The target is a ferroxidase from Chlorophyta.

Target sequence: MESVSEKMEAYVEENDVEGGDVEYSQGVLTVRLGPKGTFVVNKQTPNRQIWLSSPVSGPFRFDFASGRWVYHRDGRDLVRQLEEEVGGLVGAPLRLD

Starting nanobody, numbered sequentially along its chain: QVQLQESGGGLVQAGGSLRLSCAASGSSSRVLFRGWYRQAPGKQRELLASIDLDGSRFYADSVKDRFTISRDNAKNTVYLQINSLKPEDTAVYYCNSAELDSSGNYDEYWGQGTQVTVSS

Modelled complex:
């Protein structure tokens, strides 16, 4: 989560995202893209899950499996989904790995 | 626990309008996402519109020119104005809420749905 936070902060600054702000506190990562929306990524330590609230696709729960955070229905990867959705909204490539 | 109650559905002629409401009650903490979805028979539930914790709104391409989401924080209610209705808009409309409670738990809540039927 800290690595994702650092990369997301650099990305928002590099692309001069209007209203952009990245905050990470107590397991909650908040990525504000101004009028484009706000993503919240929350680590649920007791359940070993990460929860995503995406302004474009809604809420998801990801489970830890084989070193990755995966969605049980289709195996999608949390990091990949963030790259696709944030990158799509900003219009610039995002790499979090 | 948060409870969501949709209202405002019904039968309407093509070209008509409805305003759907989603009132939330019960214990609440930090609301991260409020959304409107619909599900027609035999189809998957689809996200139509949402409003995030900072008030930014999203619309699916299929409805972005006809639907408007809004929020009244004093009433803890989210609205969906649905205009220029077409028969293909016939579905059960659901609202949801994604929230972060004071213990750091992420909770998702759904209403029971309201039927919208558009006649030609």
């Amino acid at each position: 989560m800290e690595s994702v936070s650092e990369k997301m902060e650099a990305y928002v600054e590099e692309n001069d995202v209007e209203g952009g702000d990245v905050e990470y506190s107590q397991g909650v990562l908040t990525v504000r893209l101004g009028p484009k929306g706000t993503f919240v990524v929350n680590k649920q330590t007791p359940n070993r899950q990460i929860w995503l609230s995406s302004p474009v696709s809604g809420p998801f729960r990801f489970d830890f499996a084989s070193g990755r955070w995966v969605y049980h229905r289709d195996g999608r990867d949390l990091v990949r989904q963030l790259e696709e959705e944030v990158g799509g909204l900003v219009g610039a490539p995002l790499r979090l790995d | 626990q948060v409870q969501l109650q949709e209202s405002g559905g019904g039968l309407v002629q093509a070209g008509g309008s409805l305003r759907l409401s989603c009132a939330a009650s019960g214990s609440s903490s930090r609301v991260l996402f409020r959304g409107w979805y619909r599900q027609a028979p035999g189809k998957q539930r689809e996200l139509l519109a949402s409003i995030d914790l900072d008030g930014s709104r999203f619309y699916a391409d299929s409805v972005k020119d006809r639907f408007t989401i809004s929020r009244d924080n004093a009433k803890n209610t989210v609205y969906l104005q649905i205009n220029s209705l077409k028969p293909e808009d016939t579905a059960v409309y659901y609202c949801n809420s994604a929230e972060l409670d004071s213990s750091g738990n992420y909770d998702e809540y759904w209403g029971q749905g309201t039927q919208v039927t558009v006649s030609s």

All structures and binding outcomes here are computed, and none comes from an experiment.

## Trial 1: position 107

Problem: The binder's Asp107, in CDR3, only grazes the target's Trp51. How does Asp107 to Phe fare?

Solution: The variant scores far below the starting design, which remains the running best. No reliable bound structure emerges, so contacts cannot explain the drop.

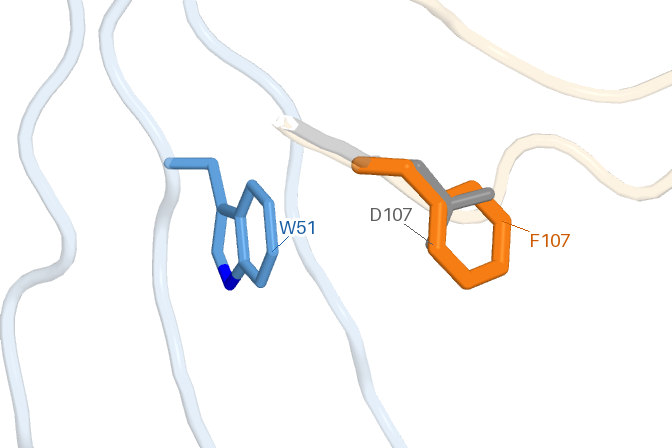
Asp107 to Phe, overlaid on the earlier pose near target Trp51, with the old side chain gray, the new one orange and target residues blue. Dashes in these pictures mark polar contacts in a single prediction; the description keeps to bonds found in a majority of the models.

## Trial 2: position 56

Problem: Ser56, in CDR2, hydrogen-bonds to the backbone of target Gly34. What follows from Ser56 to Asn?

Solution: The variant is predicted to bind better and becomes the running best. Asn keeps the bond and also meets target Pro35 and Gly37. Its compact amide probably suits this turn, where glycines leave the backbone accessible.

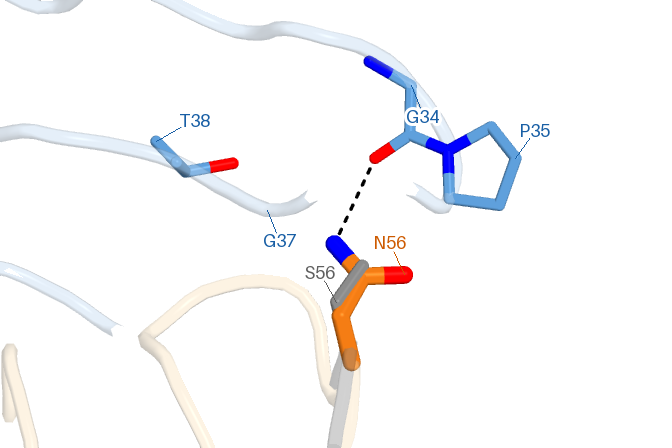
Ser56 to Asn, with target Gly34, Pro35 and Gly37.

## Trial 3: positions 54 and 104

Problem: Asp54, in CDR2, forms a salt bridge with target Arg32 and a hydrogen bond with Thr38. The backbone of Gly104, in CDR3, bonds to target Asn42 and Gln44. What happens with Asp54 to Asn plus Gly104 to Lys?

Solution: The pair is far inferior by the score and is dropped. Its placement on the target is uncertain. Removing the salt bridge's negative charge is a plausible cause, but the lysine could also be responsible.

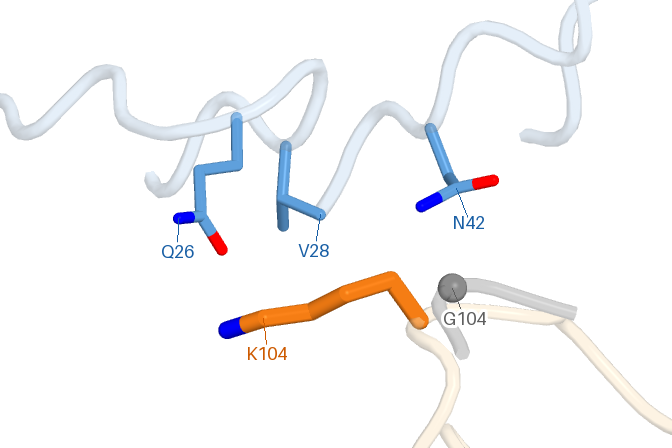
Gly104 to Lys, with target Gln26, Val28 and Asn42.

## Trial 4: position 106

Problem: Tyr106, in CDR3, rests against target Trp51. What does Tyr106 to Phe do?

Solution: It yields a better predicted binder, the new running best. The ring now touches target Ser53 and Pro59 as well as Trp51. Without a hydroxyl to accommodate, it may settle more easily on this largely nonpolar patch.

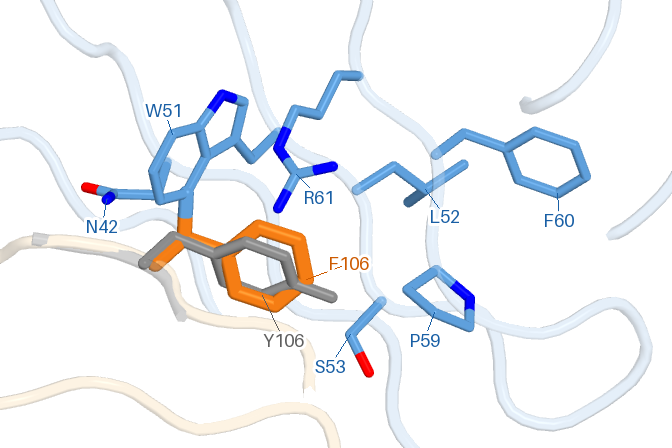
Tyr106 to Phe, with target Trp51, Ser53 and Pro59.

## Trial 5: position 105

Problem: Asn105, in CDR3, brushes target Gln44. How does Asn105 to Tyr compare?

Solution: It scores about level with the running best and is not kept. Tyr lies against target Gln44, but covering this polar side chain apparently adds little.

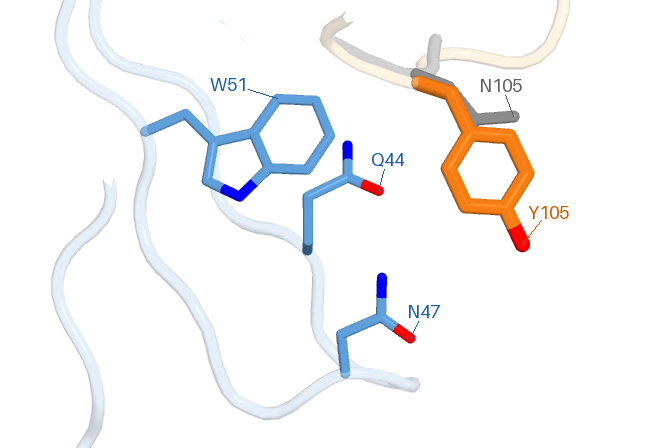
Asn105 to Tyr, with target Gln44, Asn47 and Trp51.

## Trial 6: positions 50 and 58

Problem: In CDR2, Ser50 hydrogen-bonds to the backbone of target Pro55, while Phe58 covers target Pro55 and Val56. What comes of Ser50 to Asn with Phe58 to Leu?

Solution: The variant is predicted to bind more weakly, so the running best stands. Asn keeps the bond and presses against target Pro55. Leu touches target Gly37 and Pro55 but leaves Val56, and the binder's Phe33 loses Pro55. Reduced nonpolar cover of this loop may be the cost, though neither edit is tested alone.

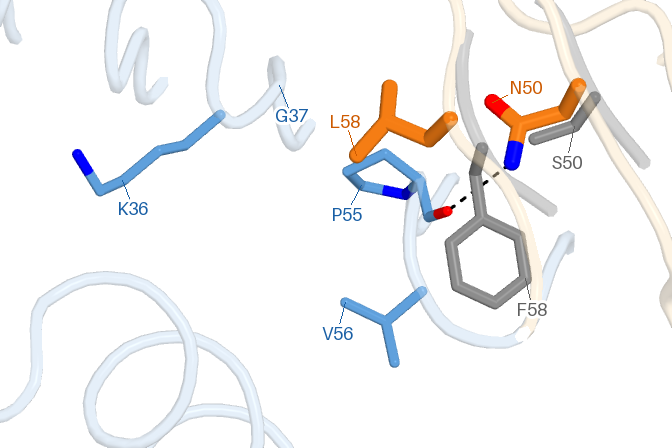
Ser50 to Asn and Phe58 to Leu, with target Gly37, Pro55 and Val56.

## Trial 7: positions 104 and 108

Problem: Gly104 bonds through its backbone to target Asn42 and Gln44, and Glu108, also in CDR3, touches target Pro59. What is the effect of Gly104 to Phe with Glu108 to Val?

Solution: The pair scores above the running best and replaces it. Phe reaches target Gln26 and Val28, keeping the backbone bond to Gln44. Val contacts target Trp51 and Pro59, and the binder's Leu100 gains target Asn42. Both edits plausibly bury more nonpolar surface, and their contributions cannot be separated.

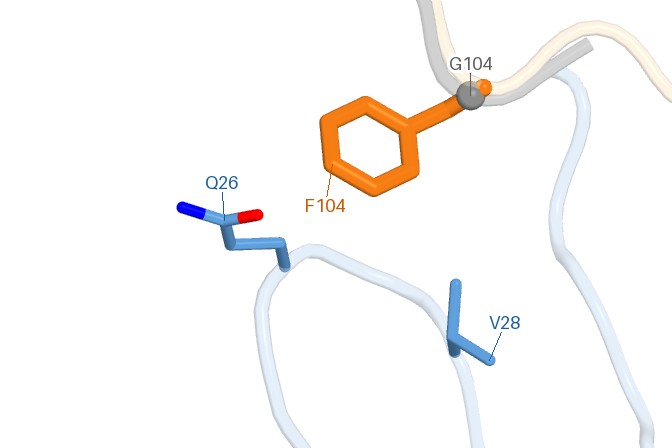
Gly104 to Phe, with target Gln26 and Val28.

## Trial 8: position 56

Problem: Asn56 bonds to the backbone of target Gly34 and sits against Pro35 and Gly37. How does Asn56 to Trp fare?

Solution: This is a far poorer predicted binder, and Asn stays. Trp retains the bond and lies on target Gly34 and Pro35, but loses Gly37. The binder's Leu100 and Phe106 also lose target Asn42 and Leu52, respectively, suggesting that the bulky ring shifts the fit.

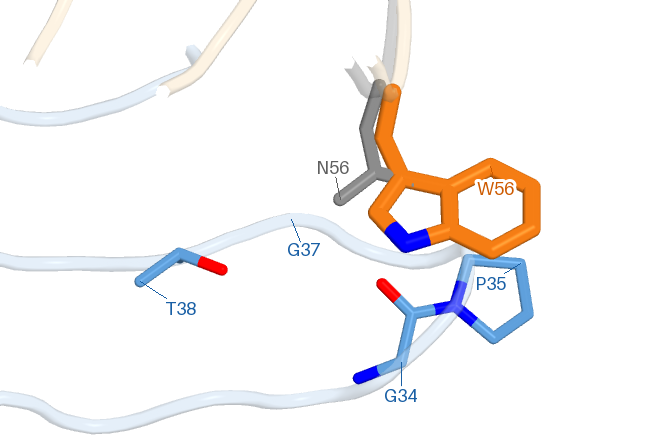
Asn56 to Trp, with target Gly34, Pro35 and Gly37.

## Trial 9: position 56

Problem: With Asn56 still against target Gly34, Pro35 and Gly37, what does Asn56 to Leu do?

Solution: It scores far below the running best and is discarded. Leu touches target Pro35 and Lys36, but its side chain cannot hydrogen-bond to Gly34. The binder's Asp54 loosens against target Arg32, and its Leu100 leaves target Asn42. Taken with the Trp result, this suggests the site needs both polarity and modest size.

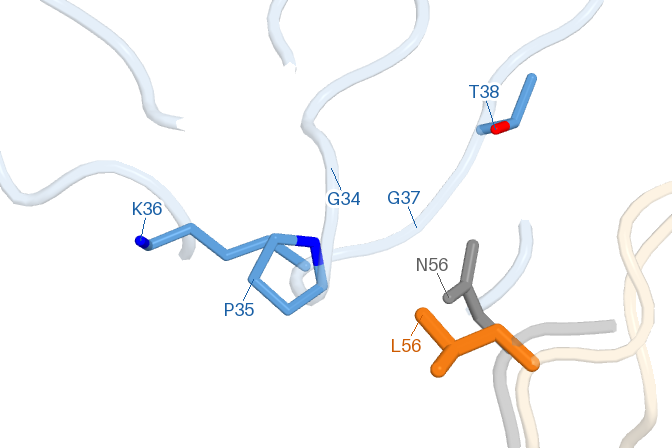
Asn56 to Leu, with target Gly34, Pro35 and Lys36.

## Trial 10: position 53

Problem: Leu53, in CDR2, lies across target Thr38 and Val40. What follows from Leu53 to Tyr?

Solution: The variant is predicted to bind worse and is set aside. Tyr keeps only target Thr38. The binder's Phe104 gains a backbone bond to target Asn42, but its Leu100 loses that residue and its Phe58 loses target Lys36 and Gly37. A flat ring probably fits beside target Val40 less well than branched Leu.

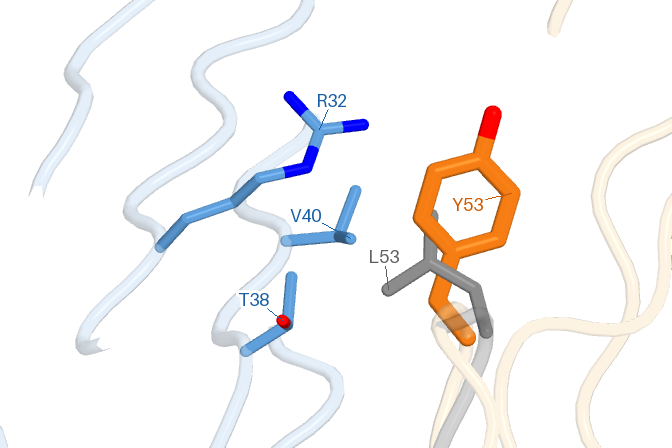
Leu53 to Tyr, with target Arg32, Thr38 and Val40.

## Trial 11: position 98

Problem: Ala98, in CDR3, contacts target Pro59. How does Ala98 to Leu compare?

Solution: It is inferior by the score, so Ala stays. Leu adds target Ser53, and neighboring binder residues gain contacts with target Asn42 and Gln44. However, the binder's Leu100 loses target Val28 and Asn42, and its Phe106 loses target Pro59. Leucine's shape may push the loop out of position.

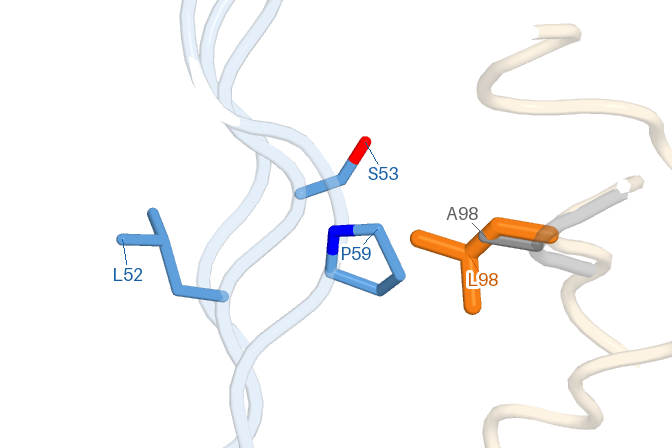
Ala98 to Leu, with target Leu52, Ser53 and Pro59.

## Trial 12: positions 101 and 106

Problem: Asp101, in CDR3, has no lasting target contact, while Phe106 touches target Trp51, Leu52, Ser53 and Pro59. What happens with Asp101 to Ser plus Phe106 to Met?

Solution: Predicted to bind more tightly, this variant becomes the running best. Ser likewise makes no steady contact. Met trades target Pro59 for Val40 and Asn42, and its backbone bonds to target Asn42 and Gln44. The backbone bond from the binder's Phe104 moves from target Gln44 to Asn42. Flexible Met may let the loop lie closer to the strands, although Ser could contribute indirectly.

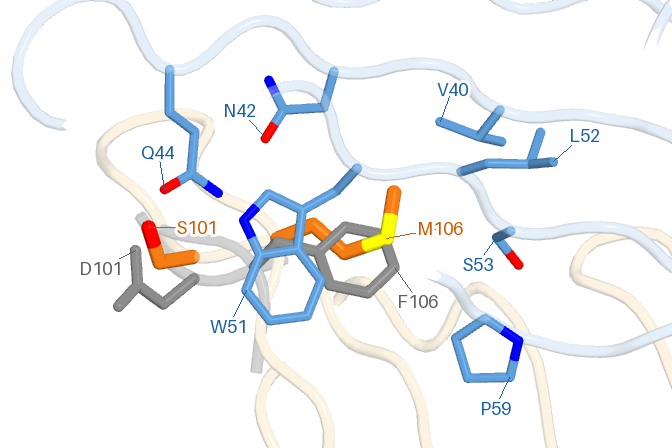
Asp101 to Ser and Phe106 to Met, with target Val40, Asn42, Gln44 and Trp51.

## Trial 13: positions 53 and 96

Problem: Leu53 contacts target Thr38 and Val40, and Asn96, in CDR3, just skims target Pro59. What comes of Leu53 to Tyr with Asn96 to Tyr?

Solution: The pair is predicted to bind far worse and is dropped. There is no dependable structure to inspect. Tyr53 already scored lower alone, so it probably contributes, while the effect of Tyr96 is unknown.

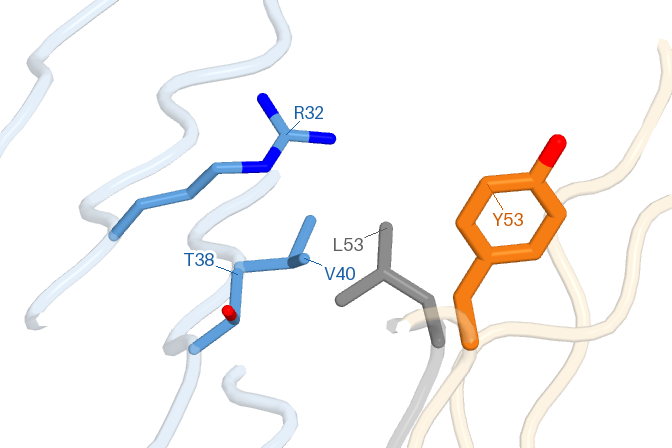
Leu53 to Tyr, overlaid on the earlier pose near target Arg32, Thr38 and Val40.

## Trial 14: positions 50 and 100

Problem: Ser50 bonds to the backbone of target Pro55, and Leu100, in CDR3, leans on target Val28. What is the effect of Ser50 to Met with Leu100 to Glu?

Solution: The variant falls far below the running best in score and is not kept. Its binding position is unresolved. Met removes a hydrogen-bonding hydroxyl and Glu brings charge to a nonpolar contact, so either could be responsible.

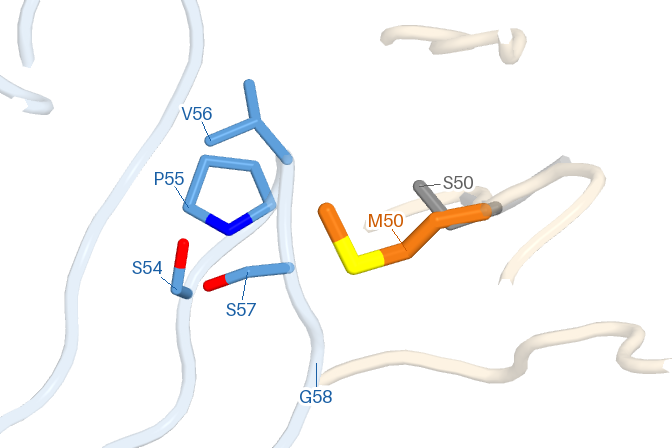
Ser50 to Met, overlaid on the earlier pose near target Ser54, Pro55 and Val56.

## Trial 15: position 107

Problem: Asp107 now makes no steady contact with the target. What does Asp107 to Asn do?

Solution: Predicted binding is essentially unchanged, and the running best stands. Asn makes no lasting contact either. The charge seems dispensable, so the earlier drop with Phe more likely reflects bulk or hydrophobicity.

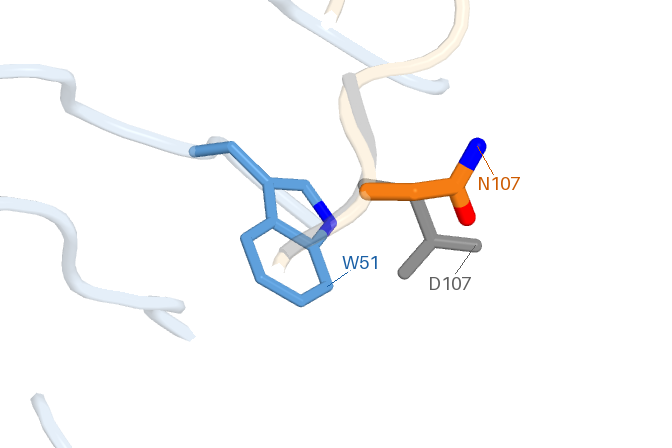
Asp107 to Asn, with target Trp51.

## Trial 16: position 56

Problem: Asn56 still bonds to target Gly34 and touches Pro35 and Gly37. How does Asn56 to Leu fare with Ser101 and Met106 present?

Solution: It is a poorer predicted binder than the running best, so Asn remains. Leu holds only target Pro35, and the binder's Asp54 again loosens against target Arg32. The repeat supports a preference for a compact polar residue.

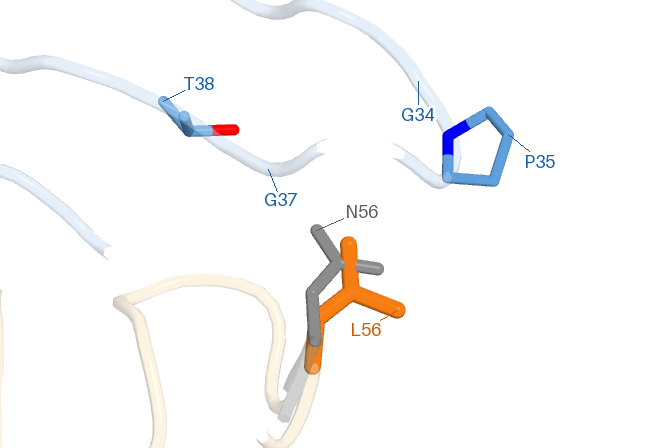
Asn56 to Leu, with target Gly34, Pro35 and Gly37.

## Trial 17: position 98

Problem: Ala98 touches only target Pro59. What follows from Ala98 to Ile?

Solution: The score is about the same, and the edit is not adopted. Ile adds target Ser53 and Gly58, but the binder's Phe33, Asn56 and Asn105 lose target Pro59, Gly37 and Gln44, respectively. As with Leu, extra bulk seems to displace other contacts, though here gains and losses may balance.

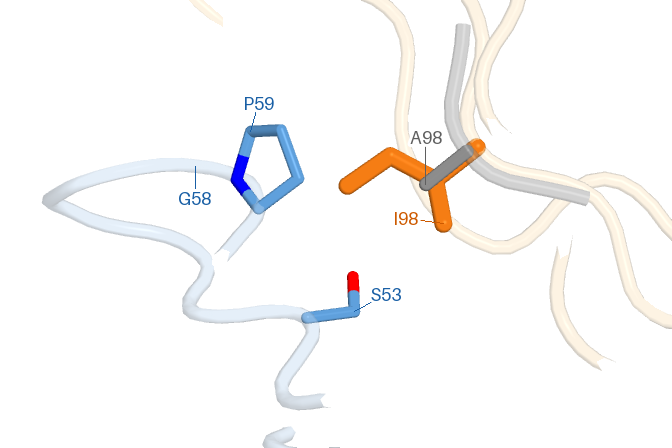
Ala98 to Ile, with target Ser53, Gly58 and Pro59.

## Trial 18: position 105

Problem: Asn105 now rests against target Gln44. How does Asn105 to Gln compare?

Solution: The two are roughly tied by the score, and Asn is retained. Gln makes the same contact. Together with the Tyr result, this suggests a tolerant position.

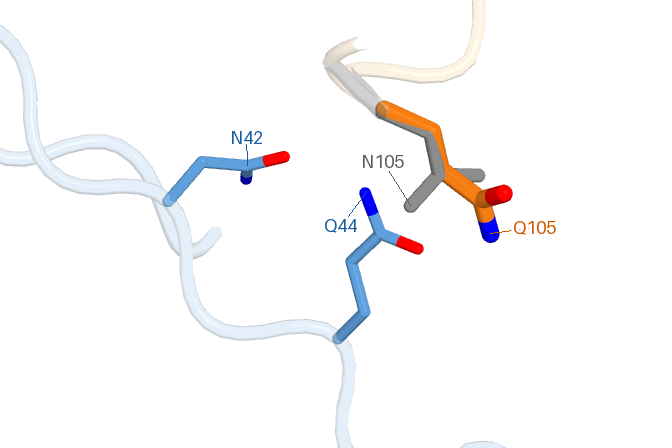
Asn105 to Gln, with target Asn42 and Gln44.

## Trial 19: position 106

Problem: Met106 touches target Val40, Asn42, Trp51, Leu52 and Ser53, with backbone bonds to Asn42 and Gln44. What does Met106 to Trp do?

Solution: The variant is predicted to bind far more weakly and is discarded. Trp touches the same residues but exchanges both backbone bonds for one to target Arg61. The binder's Phe104 regains its bond to target Gln44, while its Leu32, Leu100 and Asn105 lose target Val40, Val28 and Gln44, respectively. The double ring probably crowds a space that accommodates Phe or Met.

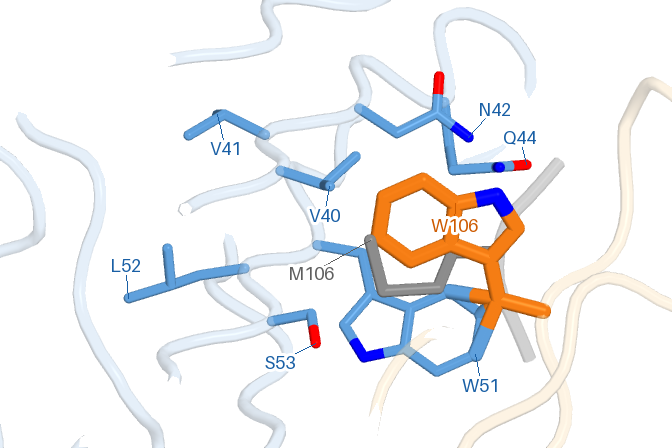
Met106 to Trp, with target Val40, Asn42, Gln44 and Trp51.

## What this target wants from a binder

The overall best design comes from trial 12. It carries Ser56 to Asn, Asp101 to Ser, Gly104 to Phe, Tyr106 to Met and Glu108 to Val. It scores far above the start, with a confidently predicted interface.

Final sequence: QVQLQESGGGLVQAGGSLRLSCAASGSSSRVLFRGWYRQAPGKQRELLASIDLDGNRFYADSVKDRFTISRDNAKNTVYLQINSLKPEDTAVYYCNSAELSSSFNMDVYWGQGTQVTVSS

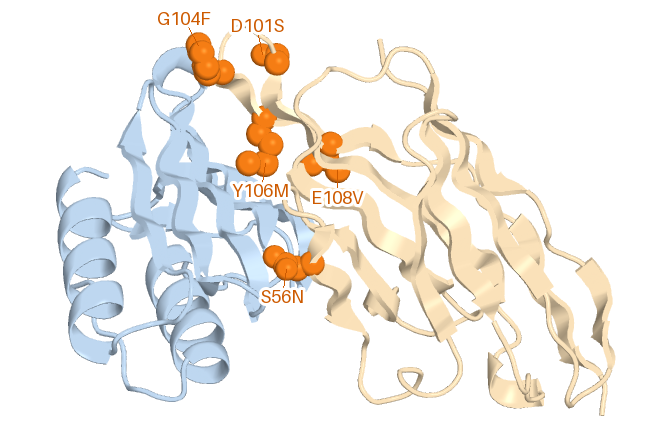
The final complex, with the target pale blue, the binder pale orange and side chains that differ from the start as orange spheres.

The predictions favor a CDR3 that lays nonpolar side chains across the target's strands. Met106 sits centrally, by target Val40 and Trp51, with backbone bonds to Asn42 and Gln44. Leu100 and Phe104 cover target Val28, while Val108 and small Ala98 meet target Pro59. Support for Met106, Phe104 and Val108 comes from paired edits.

In CDR2, they favor compact, polar Asn56 at the target's Gly34 turn and aliphatic Leu53 over target Thr38 and Val40. Less directly, they support keeping acidic Asp54 beside target Arg32, Ser50 at target Pro55 and aromatic Phe58 on target Val56. The binder's Leu32, Phe33, Leu47 and Asp52 also contact the target but are never varied.

Binder position 105 accepts Asn, Gln or Tyr, and 107 accepts Asp or Asn. The predictions disfavor Trp at 56 or 106, Leu at 56 or 98, Tyr at 53 and Phe at 107. Added bulk appears useful only where it reaches new target surface and leaves its neighbors well seated.